Editing a minibinder against Moraxella gp17

The starting design was a 92-residue minibinder, modelled with its second and third helices against a helix and nearby strands of the Moraxella tail completion protein gp17. All structures and binding effects here were computed, not measured.

Target: MDSYALMYPILSTLVDKRAYVDYVPEQPTGKLIAPPYIVYREIDAIADNVLDEFLGVEYVRVQVDVYHKTHLECRKLSNQVIAVMLSSIKYCEFISRQRLYDPDTKFARYSMDFQFSTTVA

Starting binder: MDEESLFYYLILIILIAKLAIRLVEEGGGDDKGKAKGEEVAEKLRRLLAQIMYYLLNFLDELDEQNEDDDDDQQEDDQADRRRFSLFQRLLQ

The predicted pose of the binder on its target:
């Protein structure tokens, strides 16, 4: 199953469908999309040569960024993402969470890395 | 009830929910039982996510009690690693 197809239904319910792949869509008005929202992307797809050749398994590393108006609400949203990712995706591993400064939007932002396995389609 | 006891009760509930999900997924034998089992497992996963969310928020509140924190969040990364190592072991 494609990692984006797996993640979208999990993440989109948290932010009223404001979950975007790779980047926030540009609005015609030039205005920023209102928080909260989630931006997620696949960083790397790692084949384990032994497991991939025998089992058709691929490891995917993904980055999930959450944006919100305040640090407190953004941290709560990041906790919610961690909870749904770990409970919904089998063998999902949480790697890290980092608070980032976002000069473009000036919203609070947390970036999280996860790793999980998928079957090769 | 003190805060340490609440933490262990929440971990216990997570373990029970994980076991229940495994039993439901393994218990379906035919098409009707399989479809029912998948519905129950999905509801249990949603409950597990809610419990984990409240536990994570509870741990954040405990960290605030220990420090009057400023905007420096690098210390949060180390505490996060310890918490999530525990969660990963519990979920496996």
């Amino acid at each position: 199953m494609d990692s984006y197809a797996l993640m979208y239904p999990i993440l989109s319910t948290l932010v009223d469908k404001r979950a975007y792949v790779d980047y926030v869509p540009e609005q015609p008005t030039g205005k920023l999309i209102a928080p909260p929202y989630i931006v997620y992307r696949e960083i790397d797809a790692i084949a384990d040569n032994v497991l991939d050749e025998f089992l058709g398994v691929e490891y995917v590393r993904v980055q999930v960024d959450v944006y919100h108006k305040t640090h407190l609400e953004c941290r709560k949203l990041s906790n919610q993402v961690i909870a749904v990712m770990l409970s919904s995706i089998k063998y999902c591993e949480f790697i890290s969470r980092q608070r980032l400064y976002d000069p473009d939007t000036k919203f609070a932002r947390y970036s999280m890395d996860f790793q999980f396995s998928t079957t090769v389609a | 009830m003190d805060e340490e006891s609440l933490f262990y009760y929440l971990i216990l509930i997570i373990l029970i929910a994980k076991l229940a999900i495994r039993l439901v997924e393994e218990g379906g034998g035919d098409d009707k039982g399989k479809a029912k089992g998948e519905e129950v497992a999905e509801k249990l996963r949603r409950l597990l996510a809610q419990i984990m969310y409240y536990l994570l928020n509870f741990l954040d509140e405990l960290d605030e009690q220990n420090e009057d924190d400023d905007d420096d969040q690098q210390e949060d990364d180390q505490a996060d690693r310890r918490r999530f190592s525990l969660f990963q072991r519990l979920l496996q």

The binder's second helix laid L48, A49, M52, Y53 and L56 along the target helix, while N57 and D60 hydrogen-bonded to target N79. From its third helix, F84 and L91 rested on hydrophobic side chains and Q88 bonded to the backbone of target F94. Each candidate was compared with the best design so far, the template.

The first candidate changed D to I at position 76 and D to E at position 77, in the third helix. D76 had formed a salt bridge with target R75, and D77 had grazed target R97. Our model suggested enhanced recognition, and this became the template. Both new side chains only brushed the target, while binder R45 settled against target S87. The lost salt bridge was apparently dispensable.

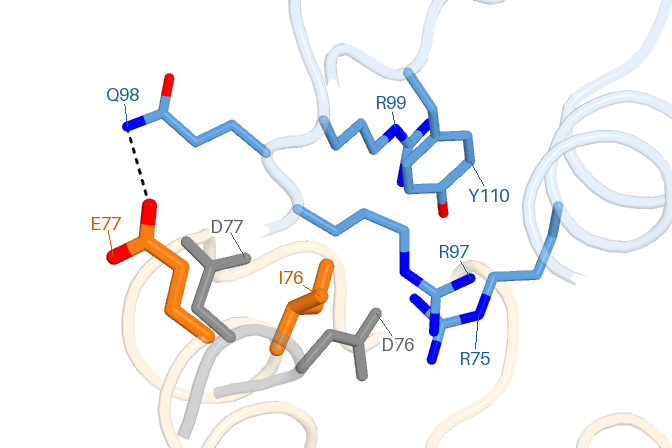
D to I at 76 and D to E at 77 near target R75 and R97, with old side chains gray, new ones orange and target residues blue. In every panel, a dashed line is a polar contact in that particular model; the description keeps to bonds found in a majority of the models.

Next came D to A at position 63, I to L at position 76 and D to E at position 80. D63 had no lasting contact, I76 had grazed target R75, and D80 had paired with target R75 and R97. The edits were expected to raise affinity and were kept. None of the new residues held a contact, but the pose shifted and binder R83 left target R75, possibly easing repulsion between positive charges.

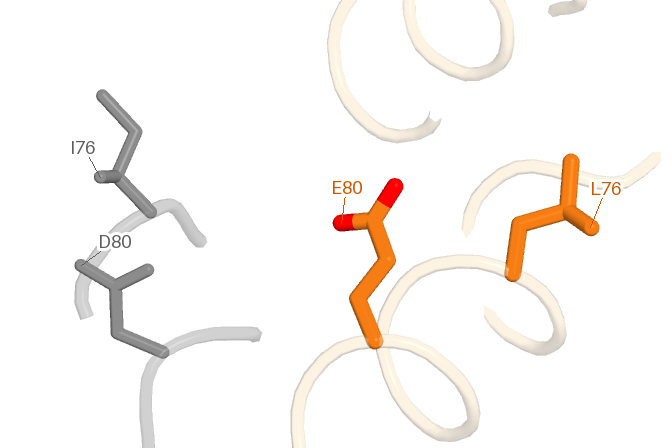
D to E at 80 and I to L at 76.

Another candidate made R to H at position 82, which lacked a steady contact, and Q to N at position 92, the terminal residue, which had brushed target C92, E93 and F94. The pair was predicted to be binding-neutral, so the template stood. N92 leaned on target E93, to no evident benefit.

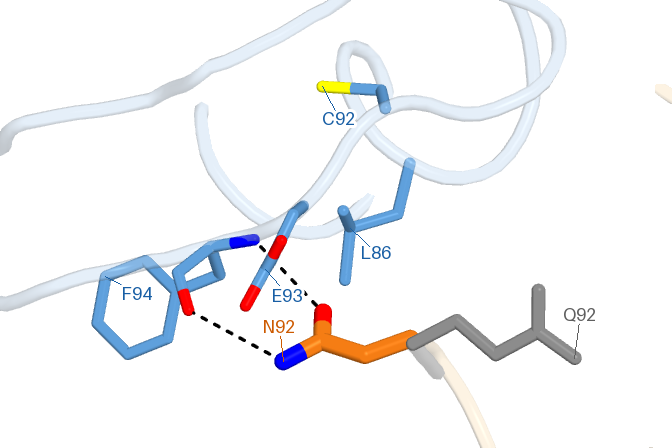
Q to N at 92 beside target C92, E93 and F94.

In the second helix, R to Y at position 45 accompanied L to S at position 56. R45 had touched target S87, and L56 had nestled against target N79 and I82. The predicted consequence was a large loss, with no reliable pose. Small, polar serine may have left I82 uncovered, though the tyrosine could also have contributed.

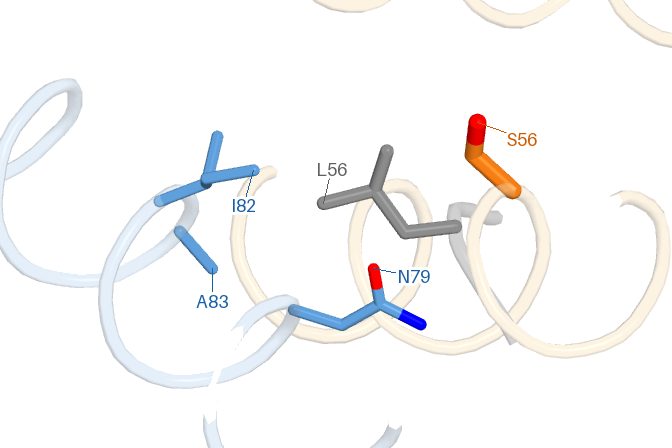
L to S at 56 beside target N79, I82 and A83.

Then came Y to A at position 8, M to I at position 52 and D to G at position 60. Y8 had no regular target contact, M52 had covered target A83, and D60 had engaged target R75 and N79. The modelled binder became much weaker and could not be placed confidently. Glycine offers neither charge nor a hydrogen-bonding side chain and tends to loosen helices, making it one plausible cause.

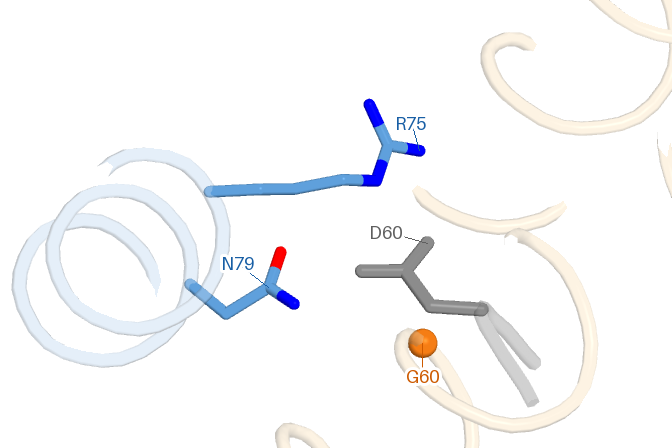
D to G at 60 near target R75 and N79.

D to Q at position 60 was paired with Q to L at position 88. D60 had held its salt bridge and hydrogen bond, and Q88 had rested on target F94. Our model suggested badly hindered recognition, without a dependable pose. Glutamine can hydrogen-bond but is uncharged, so the acid may matter, although position 88 also lost its polar group.

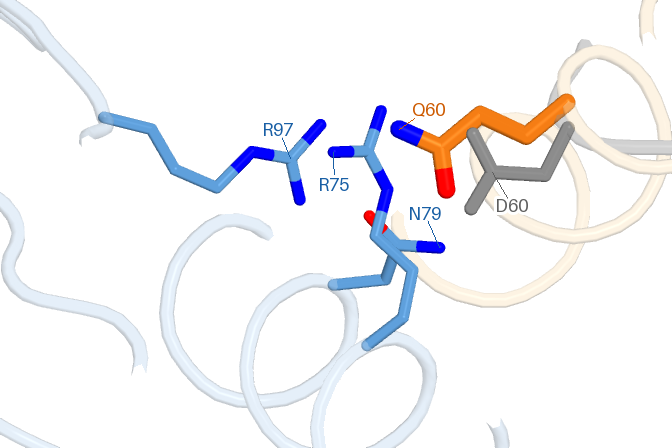
D to Q at 60 near target R75, N79 and R97.

The next candidate combined K to I at position 32, L to S at position 59 and F to V at position 84. Only F84 had a steady partner, target F94. Affinity was expected to fall, and the edits were dropped. V84 still reached F94 in a shifted pose, and binder E80 gained salt bridges to target R75 and R97, but binder L48 and Q88 lost packing. That packing may have been worth more than the charge pairs.

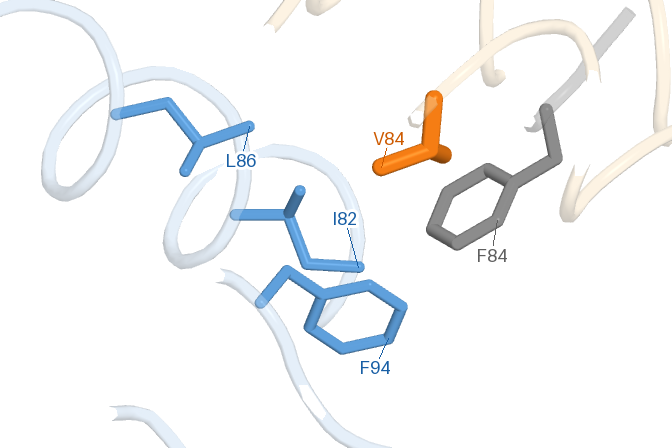
F to V at 84 near target I82, L86 and F94.

L to V at position 56 came with L to Q at position 91. The leucines had covered target N79 and I82, and target L86, respectively. Applied to the template, the pair was predicted to disfavor binding strongly, and no convincing pose emerged. Valine is shorter and glutamine polar, so both hydrophobic contacts may have suffered.

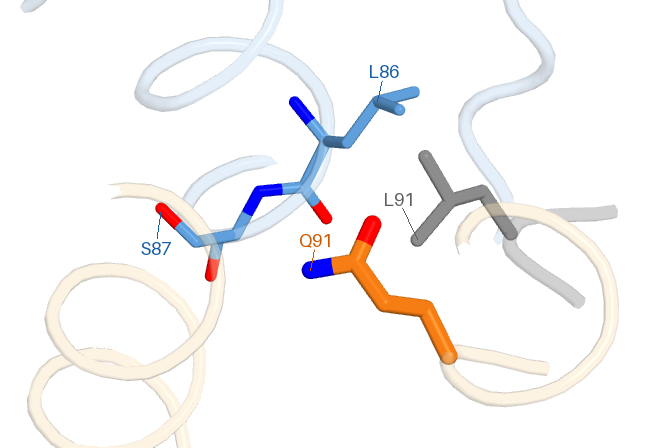
L to Q at 91 beside target L86 and S87.

Another set comprised R to K at position 45, L to A at position 48 and L to A at position 91. R45 and L48 had lain against target S87, and L91 against target L86. The computed consequence was a loss, so the template stayed. K45 and A48 only skimmed S87, and A91 made no lasting contact. New packing by binder F84 and Q88 seemingly could not compensate.

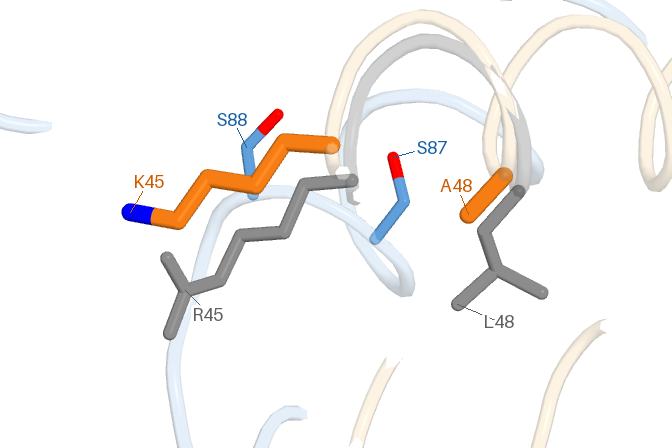
R to K at 45 and L to A at 48 near target S87 and S88.

E to K at position 25, N to Q at position 57 and F to R at position 84 followed. E25 had grazed target K90, N57 had bonded to target N79, and F84 had touched target F94. The predicted binder became far weaker, with no trustworthy placement. Added positive charge near a basic surface could be responsible, as could glutamine overshooting the hydrogen bond.

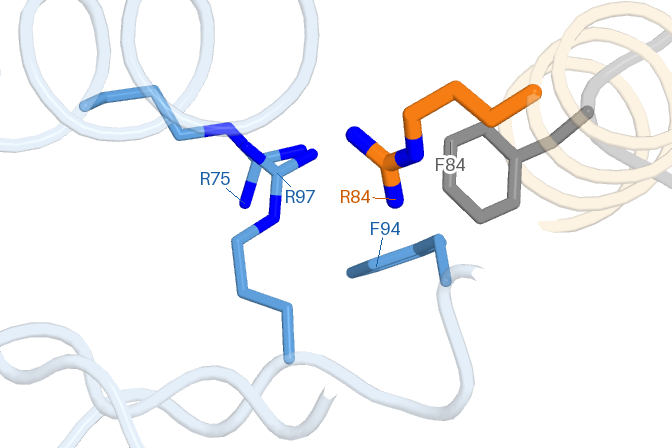
F to R at 84 near target R75, F94 and R97.

Next were L to Y at position 56, the contact with target N79 and I82, and Q to R at position 92, which had brushed the target around E93. Our model suggested severely hindered recognition and gave no firm pose. With serine, valine and tyrosine all faring badly, position 56 probably needed leucine's size and shape, though none was tested alone.

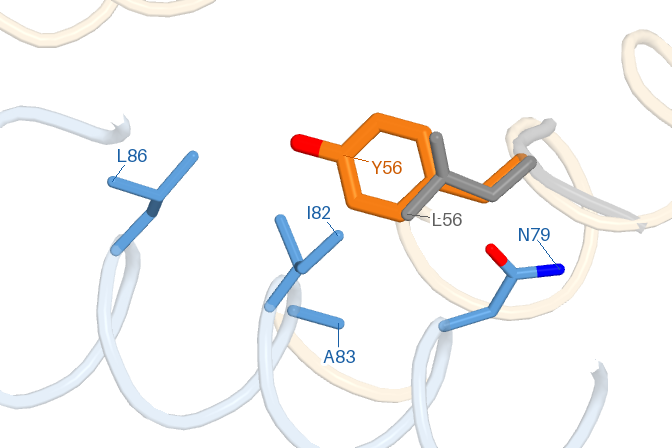
L to Y at 56 beside target N79, I82, A83 and L86.

A to T at position 17, a first-helix site without steady contacts, joined F to V at position 84, the neighbor of target F94. Affinity was expected to remain about intact, and the template was unchanged. Neither new residue held a contact. The ring thus seemed optional, suggesting that the earlier loss with V84 involved the edits at 32 or 59.

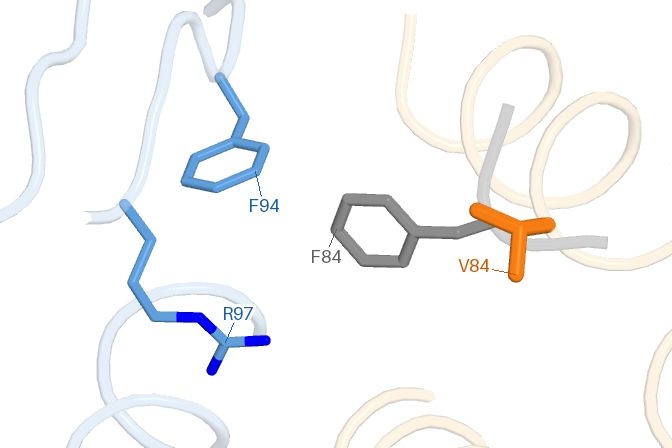
F to V at 84 near target F94 and R97.

E to L at position 80 then came with Q to N at position 92. E80 had no steady partner, and Q92 had skimmed target C92 through F94. The pair was predicted to favor binding and became the template. L80 held no contact, while N92 touched target Y91 and hydrogen-bonded to the backbone of target C92. New salt bridges joined binder D60 to target R97 and binder E64 to target R75. Since N92 had appeared in a neutral candidate, the gain may have needed both edits, or come indirectly from L80.

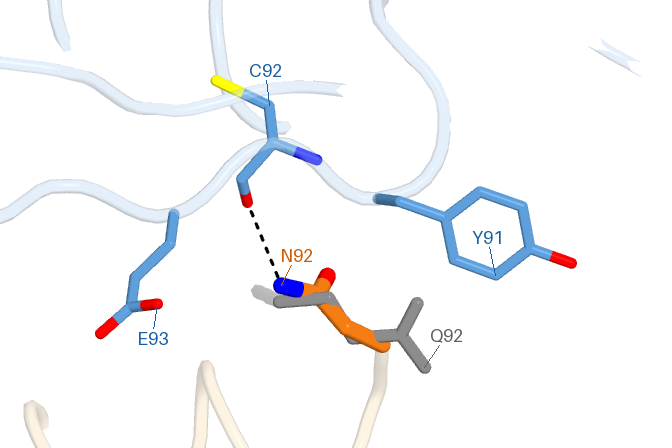
Q to N at 92 beside target Y91, C92 and E93.

On that template came L to A at position 48 and E to S at position 64, which had engaged target S87 and R75, respectively. The predicted consequence was a loss. A48 hardly reached S87, S64 had no steady partner, and binder D60 lost its bridge to target R97. Thinner packing and fewer charge pairs likely outweighed a new bond from binder A49's backbone to S87.

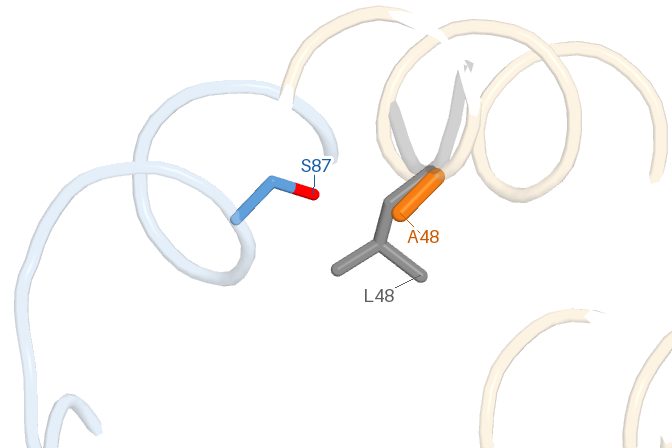
L to A at 48 beside target S87.

M to R at position 52 was combined with Q to I at position 88. M52 had covered target A83 and L86, and Q88 had bonded to the backbone of target F94. The modelled binder became much weaker, its position uncertain. Arginine probably suited that hydrophobic patch poorly, and isoleucine's side chain cannot hydrogen-bond.

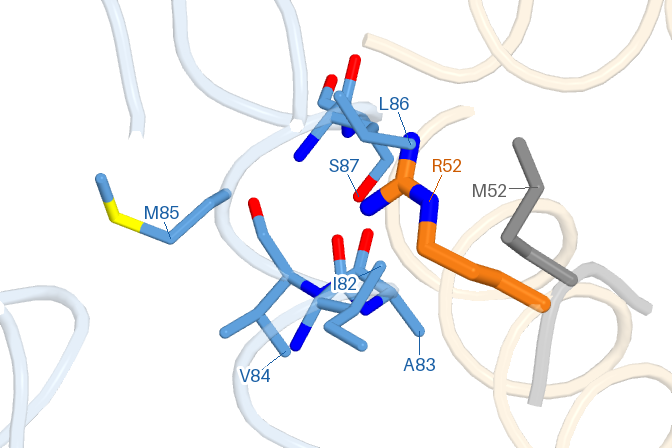
M to R at 52 near target A83 and L86.

Y to W at position 53 came with N to L at position 57. Y53 had lain against target N79 and Q80, and N57 had bonded to N79. Our model suggested greatly hindered recognition, with no credible pose. Tryptophan may have crowded the helix, while leucine removed a polar partner for N79.

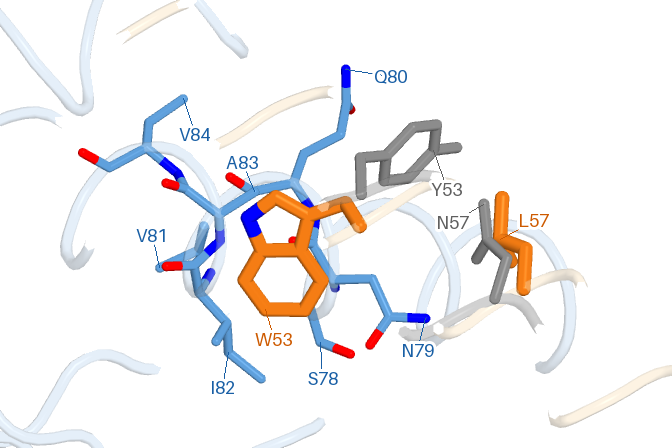
Y to W at 53 and N to L at 57 near target N79 and Q80.

The best design was therefore the last template, predicted to bind far better than the start through a confidently modelled interface. It carried A63, L76, E77, L80 and N92.

Final binder: MDEESLFYYLILIILIAKLAIRLVEEGGGDDKGKAKGEEVAEKLRRLLAQIMYYLLNFLDELAEQNEDDDDDQQELEQALRRRFSLFQRLLN

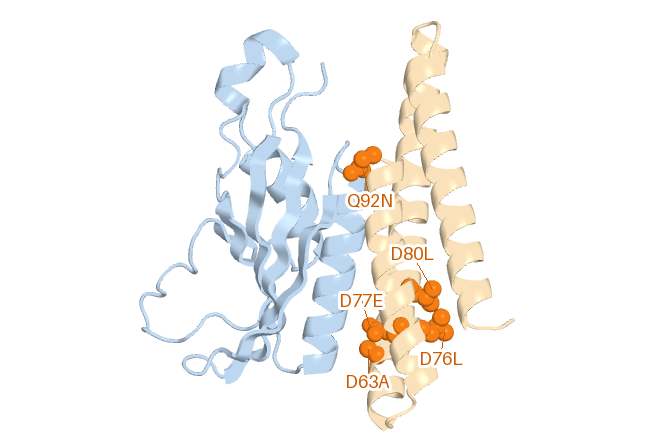
The final complex, with the target pale blue, the binder pale orange and side chains differing from the start as orange spheres.

The predictions favored a second helix that fitted the target helix closely: binder L48 on target S87, M52 on target A83 and L86, Y53 on target N79 and Q80, and L56 on target N79 and I82. Target N79 wanted short polar partners in binder N57 and D60, and target R75 and R97 suited acids at 60 and 64, while those at 76 and 80 were expendable. Binder Q88 and N92 supplied amides for the target backbone at F94 and C92. Edits always came in groups, so individual preferences remain inferences, but the predictions argued against trimming the leucines at 48 and 91, resizing L56, neutralizing D60, making 57 or 88 hydrophobic, or placing arginine at 52 or 84.